Interviewer: A helical tryptophan stands out in this site on the S4 domain protein from Moorella.

The target sequence is: MPHPAGKDQYRTGKQPARCLKGLIMPSKNVPITTPSIRLDQFLKWAGIAATGGQAKAMIAGGLVRVNGQTEKRRSHPIGPGDEVEVKGDSYKLTAAPVD

The starting antibody Fv is: VH: EVQLVQSGAEVKKPGASVKVSCKASGYTFTLHAIYWVRQAPGQGLEWIGEINPALGNPNFNEKFKSRATLTVDTSTSTAYLELSSLRSEDTAVYYCARPGPSPYWGQGTLVTVSS VL: DIQMTQSPSSLSASVGDRVTITCKASQNIDDLLAWFQQKPGKAPKGLIYSATSLQSGVPSRFSGSGSGTDFTLTISSLQPEDFATYYCQQDYDPPLTFGQGTKVEIK

Co-folded model of the target and the binder:
Amino acid sequence: MPHPAGKDQYRTGKQPARCLKGLIMPSKNVPITTPSIRLDQFLKWAGIAATGGQAKAMIAGGLVRVNGQTEKRRSHPIGPGDEVEVKGDSYKLTAAPVD
Amino acid sequence: EVQLVQSGAEVKKPGASVKVSCKASGYTFTLHAIYWVRQAPGQGLEWIGEINPALGNPNFNEKFKSRATLTVDTSTSTAYLELSSLRSEDTAVYYCARPGPSPYWGQGTLVTVSS
Amino acid sequence: DIQMTQSPSSLSASVGDRVTITCKASQNIDDLLAWFQQKPGKAPKGLIYSATSLQSGVPSRFSGSGSGTDFTLTISSLQPEDFATYYCQQDYDPPLTFGQGTKVEIK
Repeated sequence: MPHPAGKDQYRTGKQPARCLKGLIMPSKNVPITTPSIRLDQFLKWAGIAATGGQAKAMIAGGLVRVNGQTEKRRSHPIGPGDEVEVKGDSYKLTAAPVD
Repeated sequence: EVQLVQSGAEVKKPGASVKVSCKASGYTFTLHAIYWVRQAPGQGLEWIGEINPALGNPNFNEKFKSRATLTVDTSTSTAYLELSSLRSEDTAVYYCARPGPSPYWGQGTLVTVSS
Repeated sequence: DIQMTQSPSSLSASVGDRVTITCKASQNIDDLLAWFQQKPGKAPKGLIYSATSLQSGVPSRFSGSGSGTDFTLTISSLQPEDFATYYCQQDYDPPLTFGQGTKVEIK
């Protein structure tokens, strides 16, 4: 006999904030026009942190990962190909034409 | 190409409100903060606040918090500054800006408040 | 609020001169300081962020130095297009505050 719908209900109510199995975990592509930018300035310019001081606190607090590893250096350079995770979101830096 | 195009000049009486628009194009609107800055005639620059378009949640200079409203419309890629209870001291050019390694500024909107 | 004090308020210089503008913060702001250029009738243009990092497309004659409370913008060889007012801005704590500006006039 087909199985009760209760299993499906548990599945839909228990999903974490990020995608797992069969779901998309999209990173947001962020084009930059320079070879690199500082991690703290990225957080500020993307609006993830309101100020450079807030970005400093977030990074020192271990809230930011770069390429899967926690980064505590606010001056750490990031560039095209790097991926930043913070506040449950993922950002992929890409190259853009220089204006 | 990245552009921020602001609404035209306004003339207002004291006590009125003004709403300045800032239409963004040439980039993914939700990935960059929008800053608002003003400059009174012959004076320096003053930060009003910023907004994260993805969240729609602004941060204000406390000086403006009771009178300023920052909003976005992501469907039109447009940011808005509304300033209420205008005074003559609010006469200024109002700018929106997108920060970044290649920062962009709107052309400015002159708001004149006079009796 | 963090006060930013620029010196001088204005200066006149000749093409080719080395120009320095200073900015002093009322408290430590680490290296979280930006420099902007503004020409009459135009929006400001970013020059330097994080005290020493040039914005994209900014000529190499512009440089920034300093940390803590004392910062300097240097133009190594002034050009006619550098006639403008220059502002520093701290990015450490809200509200983000600007210096009062330094007007550079070309003789």

How does the antibody meet that tryptophan?

Designer: Every structure and outcome here is a prediction, with no measurement behind it. Numbering sequentially along each chain, the tryptophan is target Trp45. VH Pro99, VH Pro101 and VL Tyr49 lie against it, and VH Ala33 forms a backbone-to-backbone hydrogen bond with it.

Interviewer: What does VL Ser50→Val do?

Designer: It is computed to be strongly favorable and becomes the current lead. In CDR-L2, serine rests against target Arg38 and hydrogen-bonds to target Gln41. Valine gives up that bond and packs against both. Arginine and glutamine have hydrocarbon stems beneath their polar tips, which probably suit a compact nonpolar neighbor.

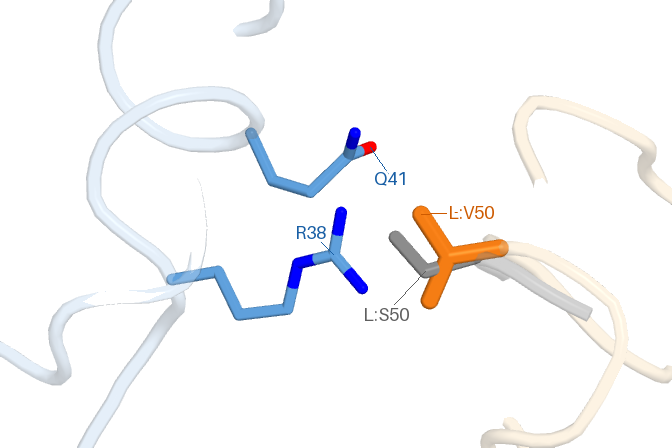
VL Ser50→Val, with the old side chain in gray, the new one in orange, and target Arg38 and Gln41 in blue. Each close-up shows one of several predicted models, with close polar atoms joined by dashes; a bond that most other predictions lack is treated as absent in the text.

Interviewer: And VL Asp31→Phe?

Designer: That mutant is computed to be highly unfavorable against the current lead. This CDR-L1 aspartate forms salt bridges with target Arg38 and Arg74. Phenylalanine removes the negative charge, a likely cause, although the mutant cannot be placed reliably on the target.

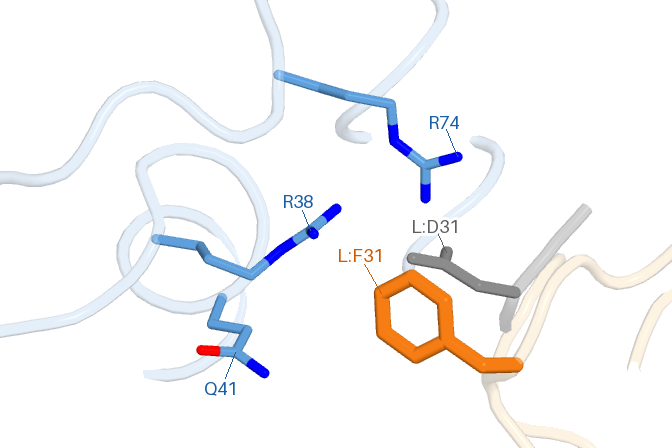
VL Asp31→Phe beside target Arg38, Gln41 and Arg74.

Interviewer: How does VH Gly100→Leu fare?

Designer: The computed effect is strongly unfavorable, so glycine stays. It grazes target Trp45 from CDR-H3, and leucine only brushes that residue and target Lys44. VH His32 gains contact with Trp45, but the VH Ala33 backbone bond disappears, VH Leu31 leaves target Lys28, and VH Pro101 leaves target Thr34. A side chain here seems to unsettle the neighboring loops.

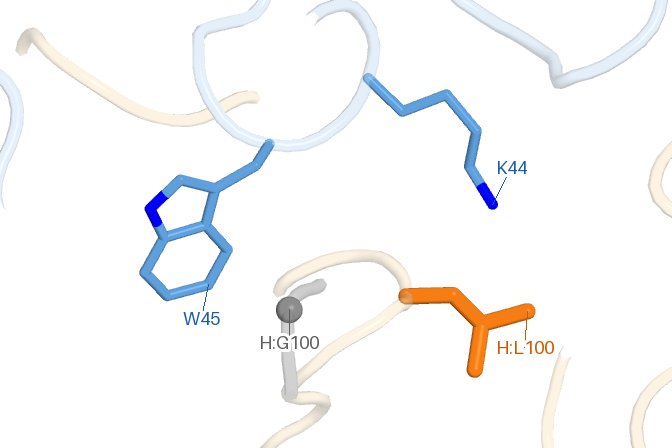
VH Gly100→Leu with target Lys44 and Trp45.

Interviewer: What about VL Asp31→Gly?

Designer: It is computed to be very unfavorable, and aspartate is kept. No dependable pose emerges, but glycine cannot form the salt bridges to target Arg38 and Arg74. Since both a bulky and a tiny replacement do badly, the missing charge is a better explanation than size.

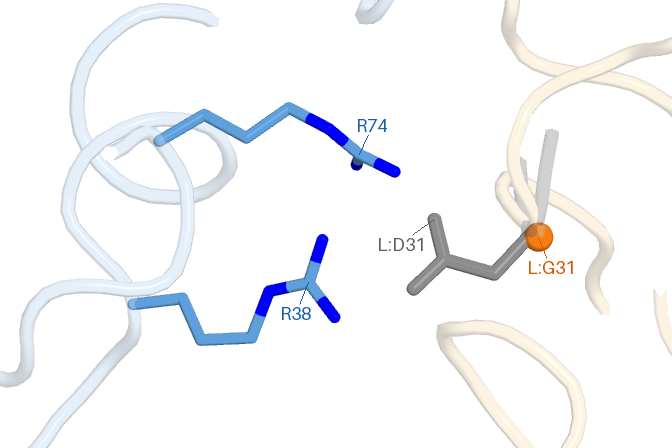
VL Asp31→Gly laid onto the earlier design's pose, with target Arg38 and Arg74.

Interviewer: What happens with VH Ser102→Arg?

Designer: It comes out about neutral in the computation, leaving the current lead unchanged. This CDR-H3 serine only skims target Thr33, and arginine finds no lasting partner. The position appears to contribute little.

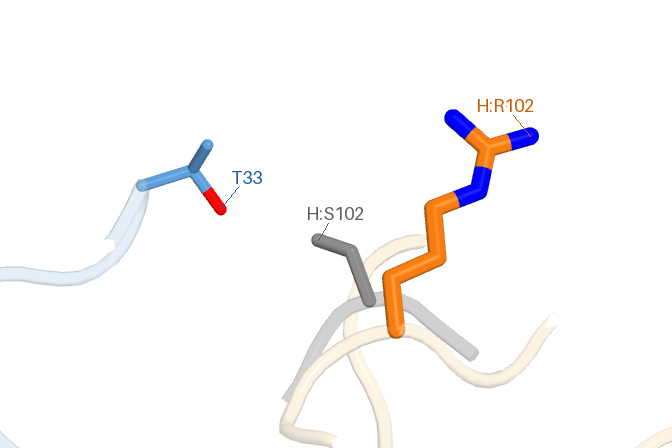
VH Ser102→Arg and target Thr33.

Interviewer: And VL Asp91→Leu?

Designer: This mutation is computed to be strongly unfavorable and is dropped. The CDR-L3 aspartate lies against target Lys44, forms a salt bridge with it, and hydrogen-bonds to the backbone of target Gly52 through both its backbone and its side chain. The mutant's pose is uncertain, but leucine offers neither the charge nor the side-chain bond, which plausibly explains the loss.

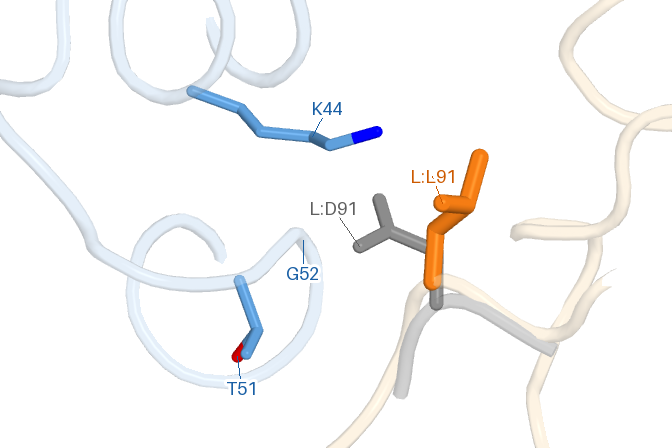
VL Asp91→Leu overlaid on the earlier design's pose, with target Lys44, Thr51 and Gly52.

Interviewer: How does VL Val50→Gln compare?

Designer: Glutamine is computed to be unfavorable by a wide margin, so valine remains. Valine's packing against target Arg38 and Gln41 gives way to an arrangement too uncertain to interpret. With serine and glutamine both behind valine, I infer a preference for a short, nonpolar side chain.

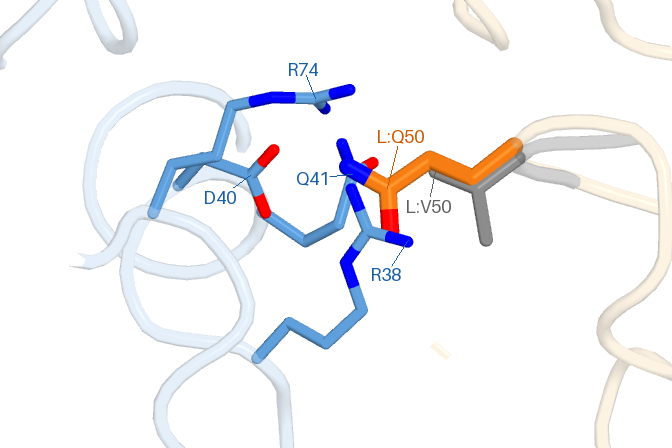
VL Val50→Gln placed on the earlier design's pose, with target Arg38, Asp40, Gln41 and Arg74.

Interviewer: What comes of VH Ala33→Val?

Designer: The computed result is essentially neutral, and alanine stays. Valine preserves the CDR-H1 backbone bond to target Trp45 and adds packing against Trp45 and target Gly47, while VH Leu31 loses touch with target Lys28. The gains and the loss may cancel.

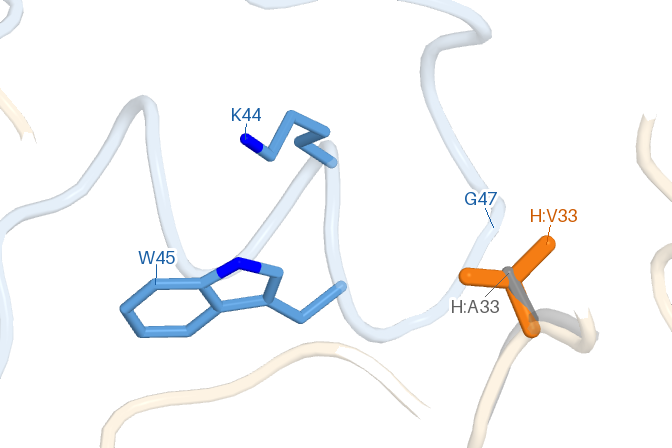
VH Ala33→Val near target Lys44, Trp45 and Gly47.

Interviewer: And VL Pro94→Lys?

Designer: It is computed to be favorable, and joins VL Val50 in the current lead. Proline in CDR-L3 sits against target Thr51, whereas lysine makes only glancing contact with target Ala50 and Thr51. The contacts don't explain the improvement.

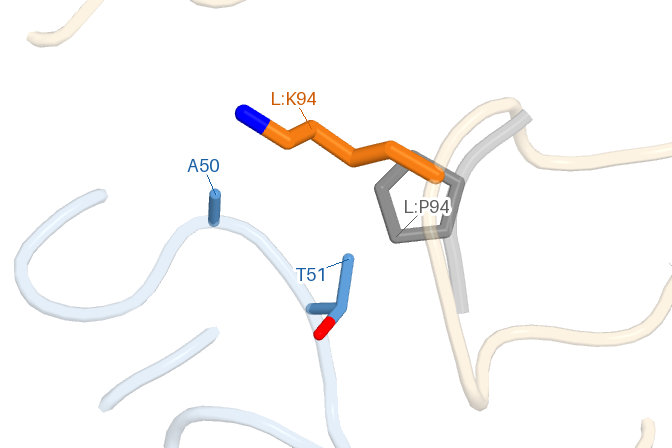
VL Pro94→Lys alongside target Ala50 and Thr51.

Interviewer: What does VH Leu31→Trp do?

Designer: That change is computed to be unfavorable, so leucine is retained. From CDR-H1, leucine rests on Lys28 and Val30 in a target strand. Tryptophan keeps Val30 but trades Lys28 for target Asn29 and Pro31. The large ring may fit the strand less well, despite reaching farther along it.

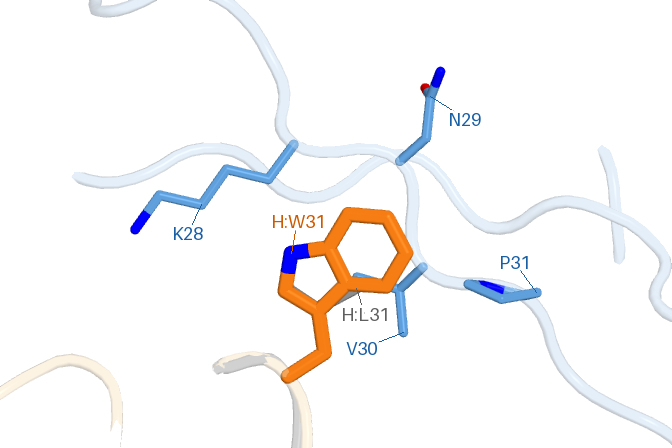
VH Leu31→Trp with target Lys28, Asn29, Val30 and Pro31.

Interviewer: How about VL Leu32→Gln?

Designer: The mutant is computed to be highly unfavorable and is set aside. Like leucine, glutamine in CDR-L1 touches target Gly52, and it adds hydrogen bonds to target Gln41 and Lys44. VL Asp30 also gains a salt bridge to target Arg74, and VL Tyr92 settles against target Gly53.

However, VL Tyr49 loses its packing with target Gln41, VL Leu96 its packing with target Thr51, and VL Asp91 its side-chain bond to target Gly52. The new hydrogen bonds may not repay the cost of taking an amide out of water.

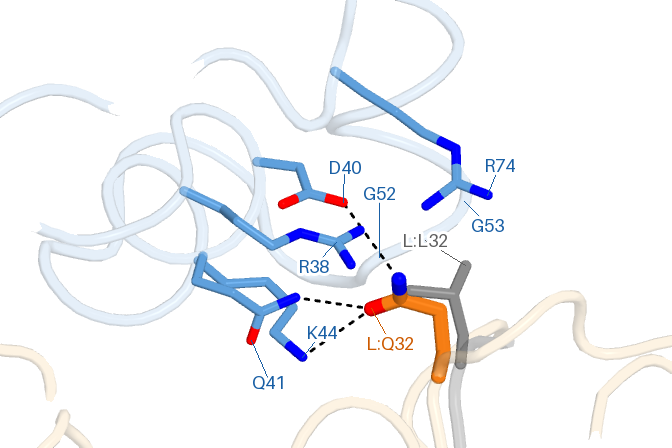
VL Leu32→Gln among target residues including Gln41, Lys44, Gly52 and Arg74.

Interviewer: And VL Leu32→Tyr?

Designer: Tyrosine is computed to be favorable, entering the current lead alongside VL Val50 and VL Lys94. It keeps leucine's contact with target Gly52 and extends the packing to target Asp40, Lys56 and Arg74. It also hydrogen-bonds to Asp40, Arg74 and the Gly52 backbone.

The changes at VL Asp91, Tyr92 and Leu96 seen with glutamine recur, so they cannot alone explain the opposite outcomes. The difference probably comes from a ring that fills the space while its hydroxyl reaches polar partners, and perhaps from VL Tyr49 staying against target Gln41.

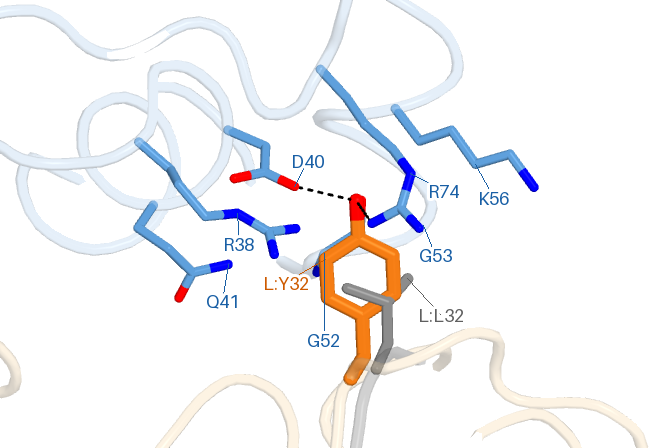
VL Leu32→Tyr among target residues including Asp40, Gly52, Lys56 and Arg74.

Interviewer: What is the result for VL Leu96→Val?

Designer: It is computed to be strongly unfavorable, so leucine stays. In the current lead this CDR-L3 leucine only brushes target Thr51, and valine holds no consistent contact. The heavy chain's packing changes too: VH Asn52, Asn59 and Pro99 lose it with target Gly47, Ala50 and Trp45, respectively. Meanwhile VH His32 and Arg98 meet target Trp45, and VH Pro101 meets target Ile37. Leucine may help set how the two antibody chains sit on the target.

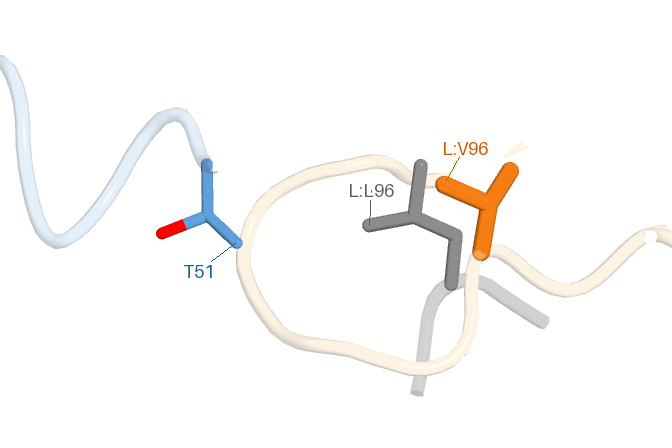
VL Leu96→Val and target Thr51.

Interviewer: How does VH Gly100→Trp fare?

Designer: A large unfavorable effect is computed, and glycine is kept. Where glycine hardly reaches target Trp45, tryptophan packs against it and target Ile37, and VL Lys94 gains packing with target Thr51. But VH Leu31 leaves target Val30, VH Asn52 loses its hydrogen bond to the target Gly47 backbone, and VH Ala33 loses its bond to Trp45. Leucine here also breaks that Ala33 bond, suggesting that bulk keeps the backbones apart.

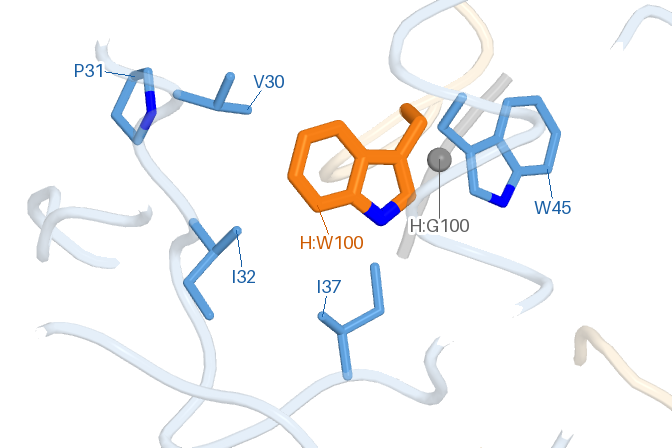
VH Gly100→Trp with target Val30, Pro31, Ile32, Ile37 and Trp45.

Interviewer: And VH Leu31→Asn?

Designer: It is computed to be roughly neutral, so the current lead stands. Asparagine keeps leucine's contact with target Val30 and exchanges packing against target Lys28 for a hydrogen bond to the target Asn29 backbone. The VH Thr30 backbone now bonds to Lys28, and VH His32 gains contact with target Trp45 as VL Tyr49 loses it. Polar contacts can apparently substitute for some packing along this strand.

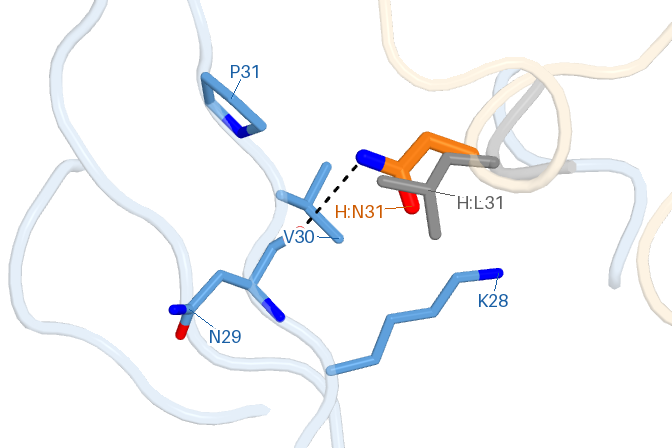
VH Leu31→Asn beside target Lys28, Asn29, Val30 and Pro31.

Interviewer: Which design is best overall?

Designer: The one carrying VL Leu32→Tyr/Ser50→Val/Pro94→Lys. It is computed to be far more favorable than the start, and its interface is predicted with confidence.

Its sequence is: VH: EVQLVQSGAEVKKPGASVKVSCKASGYTFTLHAIYWVRQAPGQGLEWIGEINPALGNPNFNEKFKSRATLTVDTSTSTAYLELSSLRSEDTAVYYCARPGPSPYWGQGTLVTVSS VL: DIQMTQSPSSLSASVGDRVTITCKASQNIDDYLAWFQQKPGKAPKGLIYVATSLQSGVPSRFSGSGSGTDFTLTISSLQPEDFATYYCQQDYDKPLTFGQGTKVEIK

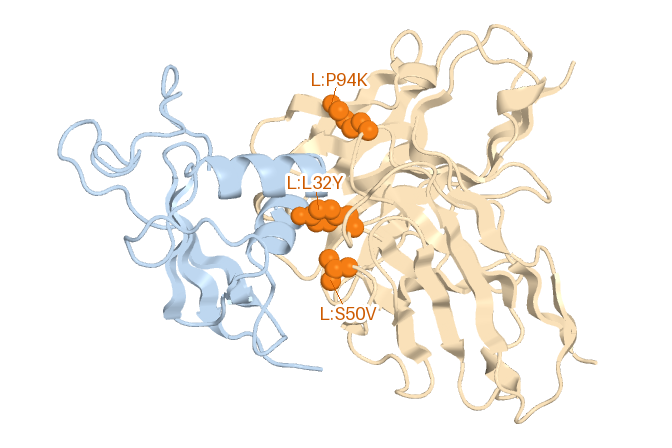
The whole final complex, with the target in pale blue, the binder in pale orange, and VL Tyr32, Val50 and Lys94 as orange spheres.

Interviewer: What does this target want from a binder?

Designer: The predictions favor acidic side chains facing its basic ones: VL Asp31 at target Arg38 and Arg74, and VL Asp91 at target Lys44. Nearby, they favor compact, nonpolar VL Val50 and aromatic VL Tyr32, which combines packing with hydrogen bonds. They also prefer lysine to proline at VL 94, for unclear reasons.

Around target Trp45, they favor keeping VH Gly100 and the VH Ala33 backbone bond, with VL Leu96 as a possible indirect support. They tolerate asparagine at VH 31, valine at VH 33 and arginine at VH 102. They disfavor removing either of those aspartates, adding bulk at VH 31 or VH 100, shortening VL Leu96, and placing glutamine at VL 32 or VL 50.